# Binding around a tryptophan: a nanobody against translation initiation factor 2 subunit beta

A tryptophan on a β-strand is the landmark of this site on translation initiation factor 2 subunit beta. Its broad indole ring has hydrophobic neighbours on the adjacent strands, with glutamates and lysines around them. The binder is a nanobody (VHH), and each round compares a variant with the current lead, the best design up to that point. All structures and binding effects here are predicted by computation, and none is measured in an experiment.

Target sequence: MKYEELLKRAMSLIPKEVKDRERFEVPSVSSSIQGNKTIVHNFLKICNYLNRDPKHVMKFFDRELATVGVLEDQRAVFVGRFSNSLLQKKLEKYVQEFVLCKECGKPDTKIVKEGRISMLKCTACGAWRPVRTIK

Starting nanobody: EVQLVESGGGLVQPGGSLTLSCAASGSTISSYNRAWYRQAPGKKRELVAGITARGSAFYMDSVKGRFTISRDNAKNSVYLQMNSLRAEDTAVYYCAALDLRDPDKGKKYWGQGTLVTVSS

This is the structural model for those sequences.
């Protein structure tokens, strides 16, 4: 078993402290523009902090920025020139729509599929609601 | 253990109305989410409407504006008011009680279902 595989398993066992605490903050986007591309350097760290599938977060940004992005190691690379403040606003929108529970405000949530419907389930207060499926 | 009993199904003309009821047993049921699902012949069971323990309701697009879910915690009951019924609403309707705060097991309880037939 490769070292990287063992590390991934160990990191997956880290307690989800952000979900158990009263203090939650939207992560700051670290980005730079290189030619006609925009790089989000801490993309995977953001996804891990939010406990969200990087594919789901990437698809959200693709649609919000009307572009395509690819995941390269720890970072996302989008075609186009996008300011850090724009990327930060889009991340905040993602958190409000797909991470925070509308009833208790806590980030202790997960997205699960029920048939063709995506549901946001809150493990802190037990609420749940449909969320849009990102196409 | 939680037990759920649906009632109120029957035969109705298109455009008609029915009210489904679901009574539950169990002192902790007031903290559970409640939902209605349905299963039409040859189709998978699908969510219709849900209501949280605190009373927030949501509806699938196919029933928005026609169906209303409500709950009465004092009676451990949840209701589905179905108006403007269509042939496509024909199904066995199941109520469910869901505790989503348990991330590993998520307790789900189901009734035995009540048949709604909308026939022209």
């Amino acid at each position: 078993m490769k070292y990287e595989e063992l590390l991934k398993r160990a990191m997956s066992l880290i307690p989800k402290e952000v979900k158990d605490r009263e203090r939650f903050e939207v992560p700051s986007v670290s980005s730079s523009i290189q030619g006609n591309k925009t790089i989000v350097h801490n993309f995977l760290k953001i996804c891990n902090y939010l406990n969200r599938d990087p594919k789901h977060v990437m698809k959200f940004f693709d649609r919000e920025l009307a572009t395509v992005g690819v995941l390269e190691d720890q970072r996302a690379v989008f075609v186009g020139r996008f300011s850090n403040s724009l990327l930060q606003k889009k991340l905040e929108k993602y958190v409000q729509e797909f991470v925070l529970c509308k009833e208790c405000g806590k980030p202790d949530t997960k997205i699960v599929k029920e048939g063709r419907i995506s549901m946001l389930k809150c493990t802190a207060c037990g609420a749940w609601r449909p969320v849009r499926t990102i196409k | 253990e939680v037990q759920l009993v649906e009632s109120g199904g029957g035969l109705v003309q298109p455009g008609g109305s029915l009210t489904l009821s679901c009574a539950a047993s169990g002192s902790t049921i007031s903290s559970y989410n409640r939902a209605w699902y349905r299963q039409a012949p040859g189709k998978k069971r699908e969510l219709v409407a849900g209501i949280t323990a605190r009373g927030s309701a949501f509806y699938m697009d196919s029933v928005k504006g026609r169906f209303t879910i409500s709950r009465d915690n004092a009676k451990n009951s949840v209701y589905l008011q179905m108006n403007s019924l269509r042939a496509e609403d024909t199904a066995v309707y199941y109520c469910a009680a869901l505790d989503l705060r348990d991330p590993d097991k998520g307790k789900k309880y189901w009734g035995q279902g009540t048949l709604v037939t909308v026939s022209s």

Residues are numbered sequentially along each chain, not by an antibody scheme.

In the starting model, target Trp128 touches all three binding loops of the nanobody: Asn33 and Ala35 in CDR1, Thr52 and Phe58 in CDR2, and Leu98 and Leu100 in CDR3. Binder Thr52 and Ser56 hydrogen-bond to target Glu103, and Asn33 to the backbone of target Gly126. From the nanobody framework, Tyr37 hydrogen-bonds to target Glu114, Leu47 rests on target Met119, and Met60 meets target Ile117 and Pro130.

## Round 1: R54H and R101T

With R54H in CDR2 and R101T in CDR3, predicted binding is reduced relative to the start. Binder Arg54 lies against target Glu103, while binder Arg101 has no lasting contact. Histidine is shorter and mostly neutral, so it may suit an acidic neighbour less well. However, the variant has no reliable pose, and either mutation could be responsible.

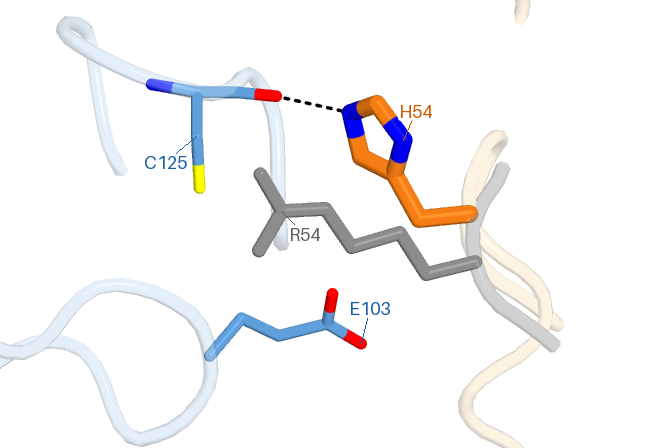
R54H beside target Glu103 and Cys125, with the old side chain in gray, the new one in orange and target residues in blue. Throughout, dashed lines are the polar contacts of just the one model drawn; the description keeps to bonds found in a majority of the models.

## Round 2: R34M and R101Q

The pair R34M and R101Q is predicted to improve binding, and the variant becomes the current lead. Binder position 34, in CDR1, only grazes target Trp128 as either arginine or methionine, and position 101 still has no steady partner. Two positive charges are gone, but the contacts do not explain the gain or assign it to one mutation.

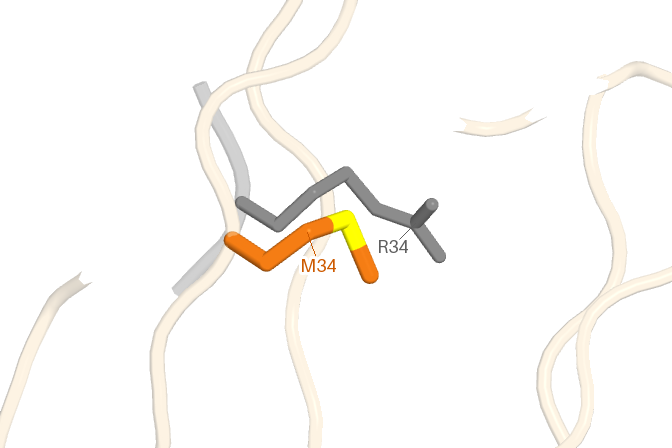
R34M, with no target residue near enough to be drawn.

## Round 3: R54Y and F58Q

Combining R54Y and F58Q in CDR2 sharply reduces predicted binding. In the current lead, binder Phe58 spreads its ring across target Met119, Trp128, Arg129 and Pro130, and binder Arg54 leans on target Glu103. The variant cannot be placed with confidence. Plausibly, a polar glutamine covers that largely nonpolar patch poorly, while tyrosine gives up a positive charge next to the glutamate.

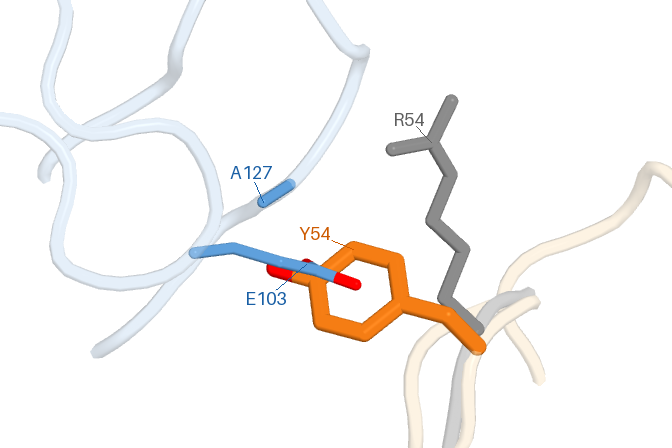
R54Y laid onto the earlier design's pose, near target Glu103 and Ala127.

## Round 4: S56H and F58V

The variant carrying S56H and F58V is a far poorer predicted binder than the current lead. Binder Ser56 sits at the edge of target Glu103, where a histidine ring may be hard to accommodate. Valine keeps position 58 hydrophobic but lacks phenylalanine's reach over target Trp128 and its neighbours. No dependable pose emerges, so both explanations are inferences.

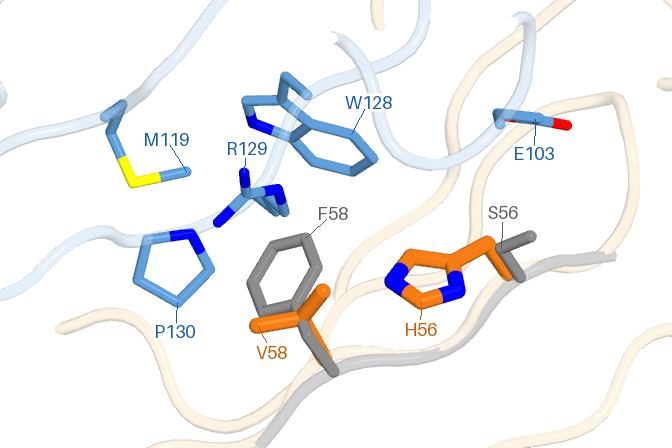
F58V and S56H laid onto the earlier pose, with target Glu103, Met119, Trp128, Arg129 and Pro130.

## Round 5: L100S

L100S alone leaves predicted binding essentially unchanged, and the current lead stays. This CDR3 residue rests against target Gly126 as either leucine or serine, and binder Pro103 gains a contact with target Lys121. Leucine's hydrophobic bulk appears dispensable here.

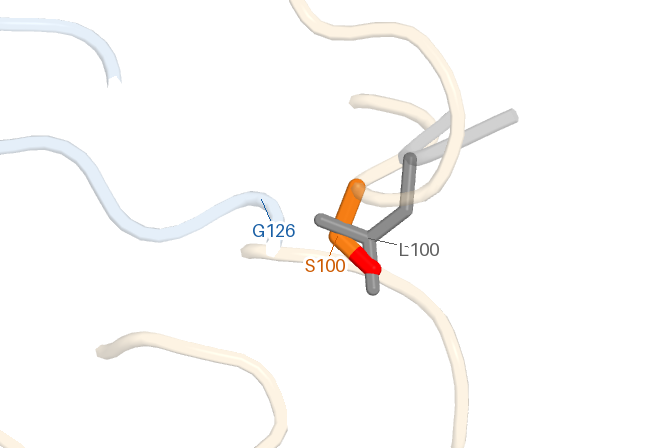
L100S next to target Gly126.

## Round 6: L100S and P103D

When L100S is joined by P103D, predicted binding is improved, and both enter the current lead. Because L100S alone makes little difference, the comparison points to P103D, at least alongside Ser100.

The contacts offer no clear reason. Binder Ser100 still meets target Gly126, but binder Asp103 has no steady partner where proline brushes target Lys121, and binder Leu98 loses its packing against target Trp128. Replacing proline may free the CDR3 backbone, or a negative charge may suit the target's nearby lysines.

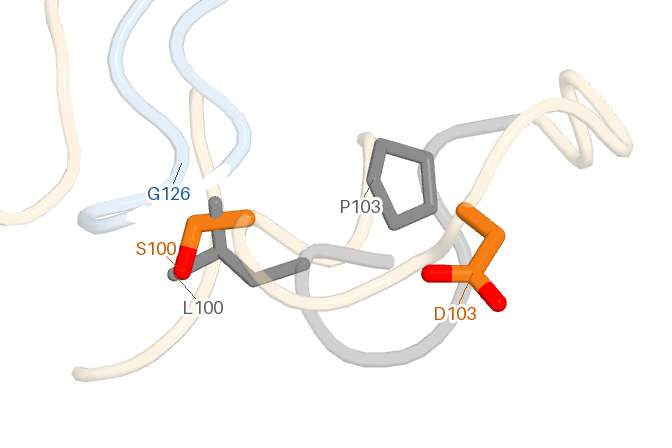
L100S and P103D, shown with target Gly126.

## Round 7: G50Y and F58I

Together, G50Y and F58I underperform the current lead in silico by a wide margin. Binder Gly50, in CDR2, lies just within reach of target Trp128, so a tyrosine there may compete with the indole for space. Isoleucine meanwhile replaces the flat ring of binder Phe58 with a branched shape. The variant's pose is uncertain, and the two effects cannot be separated.

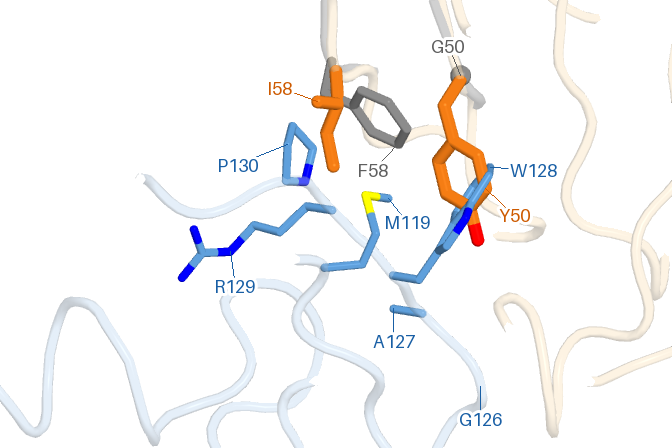
F58I and G50Y laid onto the earlier pose, with target Met119, Gly126, Ala127, Trp128, Arg129 and Pro130.

## Round 8: I51L and G55Y

The CDR2 mutations I51L and G55Y are predicted to impair binding severely. Their contacts do not show why: binder position 51 skims target Trp128 before and after, and position 55 never engages the target steadily. The cost may lie in the loop's own shape, since glycine allows backbone angles that tyrosine disfavors, and leucine branches differently from isoleucine.

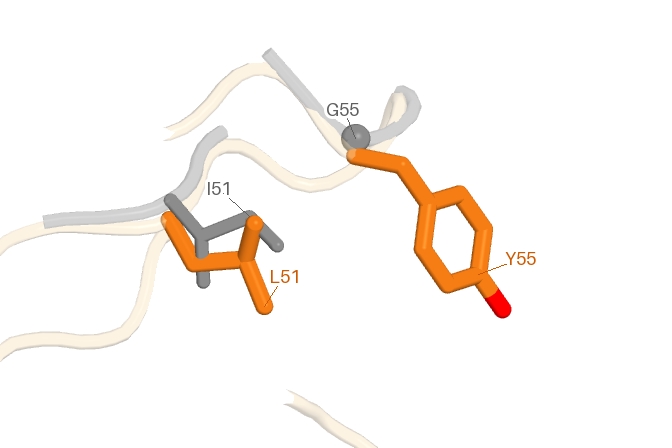
I51L and G55Y, with no target residue close enough to appear.

## Round 9: I51W and S100A

Predicted binding is greatly reduced by I51W with S100A. Binder Ala100 keeps the contact with target Gly126, whereas Trp51 loses isoleucine's light touch on target Trp128. Next door, binder Thr52 loses its hydrogen bond to target Glu103 and its packing against Ala127 and Trp128.

New contacts do not compensate, although binder Leu47 and Leu98 reach target Trp128 and binder Arg54 reaches target Cys125. One reasonable reading is that the bulky residue at 51 distorts CDR2, though S100A may contribute.

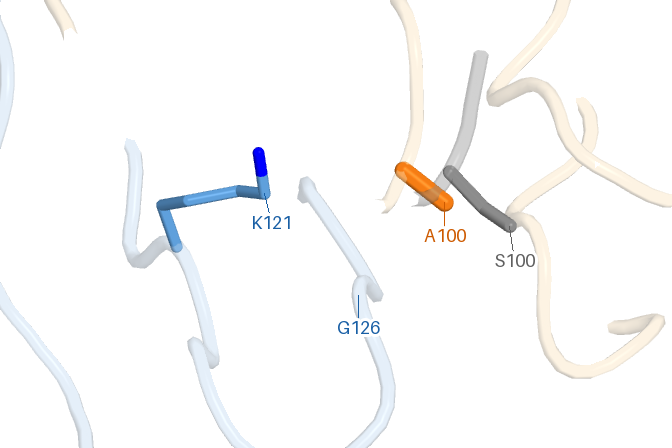
S100A with target Lys121 and Gly126.

## Round 10: I51G and L98M

Pairing I51G with L98M gives a poorer predicted binder. In CDR3, Met98 packs against target Trp128, which Leu98 only grazes in the current lead, and binder position 51 keeps its marginal contact with that ring. Removing the isoleucine side chain may deprive CDR2 of internal support, outweighing any benefit from the closer methionine.

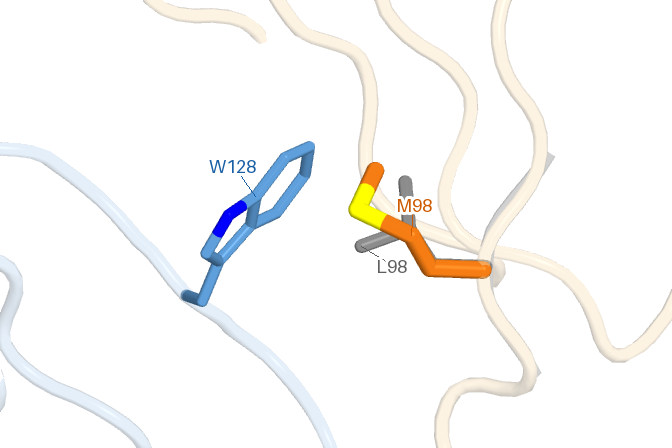
L98M beside target Trp128.

## Round 11: R54H and F58L

R54H with F58L is predicted to impair binding heavily. No trustworthy pose shows what becomes of binder Arg54's contact with target Glu103, or of Phe58's patch around target Trp128. Glutamine, valine, isoleucine and leucine at position 58 have now all accompanied large losses. That suggests a need for the aromatic ring, although each of these variants carries a second mutation.

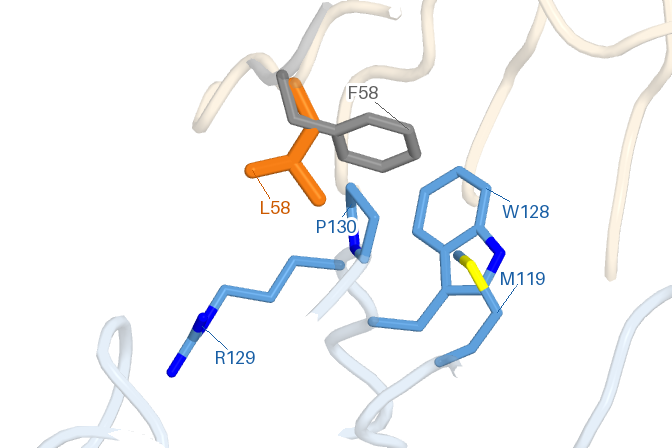
F58L laid onto the earlier pose, among target Met119, Trp128, Arg129 and Pro130.

## Round 12: G55R and S100E

A variant with G55R and S100E strongly underperforms in silico. Binder Arg55 finds no stable partner, and Glu100 stays against target Gly126. Elsewhere, binder Thr52 and Ser56 gain packing against target Glu103, while binder Ala35 loses its contact with target Trp128. As in round 8, replacing Gly55 may strain CDR2, but the new charge at position 100 could also matter.

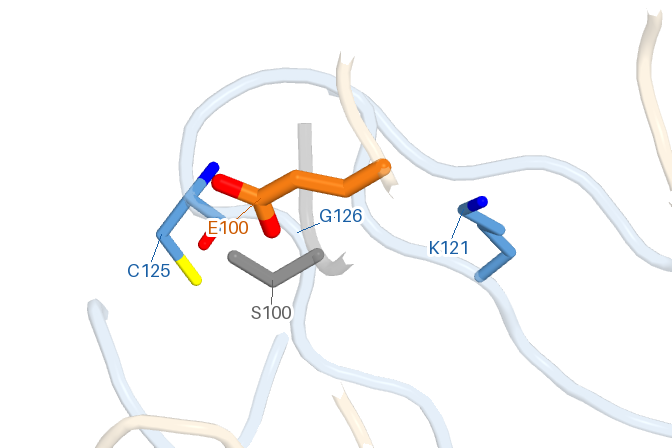
S100E with target Lys121, Cys125 and Gly126.

## Round 13: G50L

On its own, G50L drastically reduces predicted binding. Glycine's glancing contact with target Trp128 gives way to a complex with no well-defined pose. This single mutation isolates binder position 50, and the likely lesson is that the absence of a side chain leaves room for the indole. The tyrosine variant of round 7 fits the same idea.

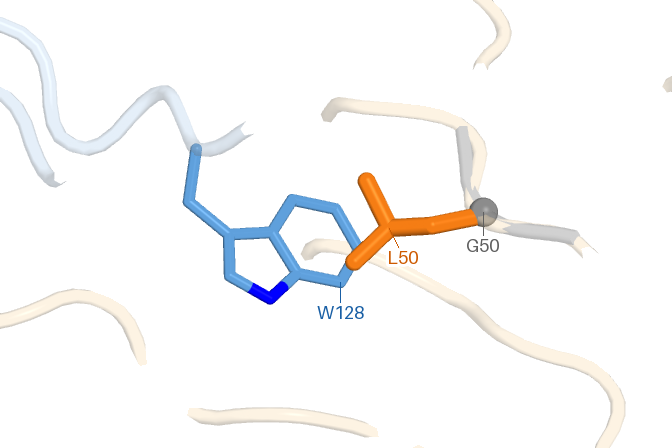
G50L laid onto the earlier pose, next to target Trp128.

## Round 14: S31T and K108Y

S31T in CDR1 and K108Y in CDR3 yield a much poorer predicted binder. Position 31 has no steady target contact in either form. Binder Lys108 forms a salt bridge with target Glu114, which tyrosine replaces with a hydrogen bond. The pose also shifts, and binder Phe58 loses contact with target Met119. The missing charge pair is the more visible suspect, though it is not tested alone.

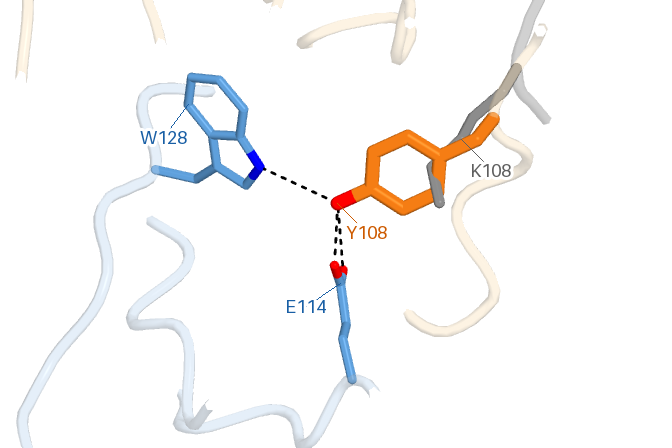
K108Y with target Glu114 and Trp128.

## Round 15: S56K

Predicted binding is steeply reduced with S56K. A lysine near target Glu103 might be expected to form a salt bridge, yet it only brushes the glutamate, as serine does in the current lead. The contacts leave the loss unexplained. Taken with the histidine variant of round 4, the result suggests that binder position 56 prefers a small side chain.

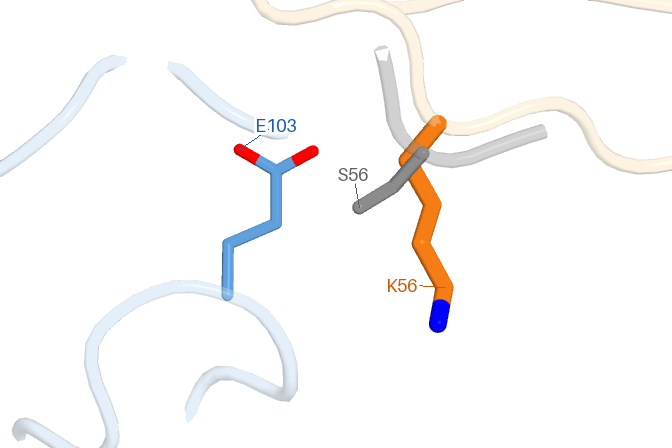
S56K beside target Glu103.

## Round 16: I51L

Tested alone, I51L underperforms the current lead in silico. The faint contact with target Trp128 persists, and binder Thr52 even gains packing against target Glu103. Since leucine, glycine and tryptophan all appear in poorer variants, isoleucine's particular shape may support CDR2 from within. The loss is smaller than in round 8, implying that G55Y adds a cost there.

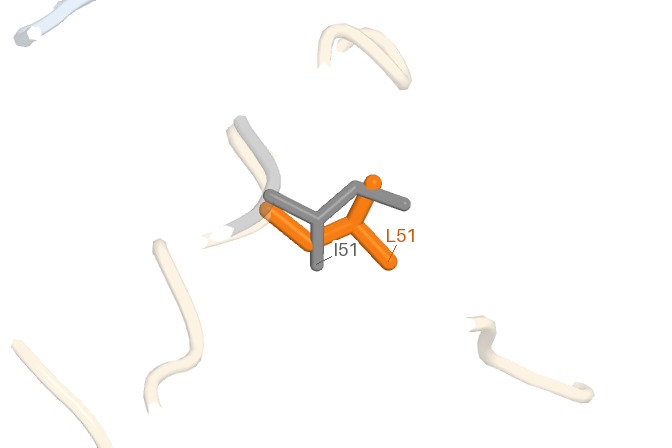
I51L, with no target residue within drawing distance.

## Round 17: K105V

K105V in CDR3 is predicted to improve binding and joins the current lead. Binder Lys105 has no steady contact, whereas valine nestles against target Val112, Lys121 and Trp128. A compact hydrophobic group plausibly suits this surface better than a positive charge beside a target lysine.

Binder Leu98 also regains its packing against target Trp128, and binder Asp103 forms a salt bridge with target Lys110, although binder Phe58 loses contact with target Met119.

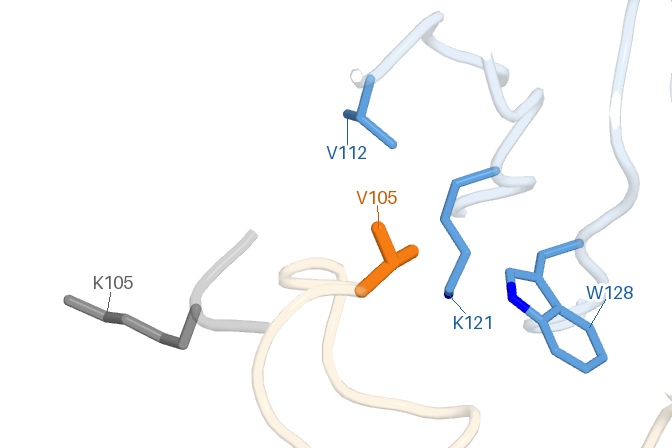
K105V with the old binder laid onto the new pose, showing target Val112, Lys121 and Trp128.

## The resulting design

The best design overall is the round 17 variant, which carries R34M, L100S, R101Q, P103D and K105V. It far outperforms the start in silico, and its interface is modelled with confidence.

Final nanobody: EVQLVESGGGLVQPGGSLTLSCAASGSTISSYNMAWYRQAPGKKRELVAGITARGSAFYMDSVKGRFTISRDNAKNSVYLQMNSLRAEDTAVYYCAALDSQDDDVGKKYWGQGTLVTVSS

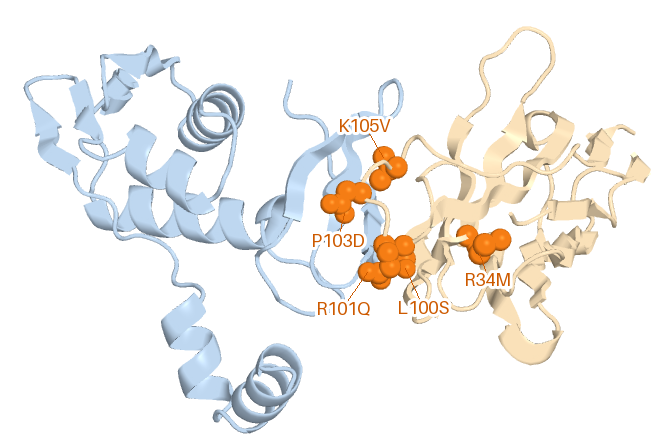
The whole final complex, with the target in pale blue, the binder in pale orange and side chains that differ from the start as orange spheres.

## What this target wants from a binder

The predictions favor enclosing target Trp128 without crowding it. Binder Asn33, Ala35, Thr52, Leu98 and an aromatic Phe58 surround the ring, Gly50 appears to leave it room, and a small hydrophobic residue at 105 extends the packing to target Val112. Framework Leu47 and Met60 cover the patch formed by target Ile117 and Met119.

Around this core, the models favor matched polar partners. The small hydroxyl side chains of binder Thr52 and Ser56 hydrogen-bond to target Glu103, with Arg54 alongside. Binder Tyr37 and a positive Lys108 engage target Glu114. An acidic residue at binder position 103 pairs with target Lys110 and Lys121, and serine suffices at 100, where a backbone hydrogen bond reaches Lys121.

The predictions argue most directly against bulk at binder position 50, lysine at 56 and even a conservative leucine at 51. Evidence from paired mutations, which is less certain, also favors keeping Arg54, Gly55, Phe58 and Lys108. Overall, the models favor preserving CDR2 and fitting CDR3 to the hydrophobic and positively charged surface beside the tryptophan.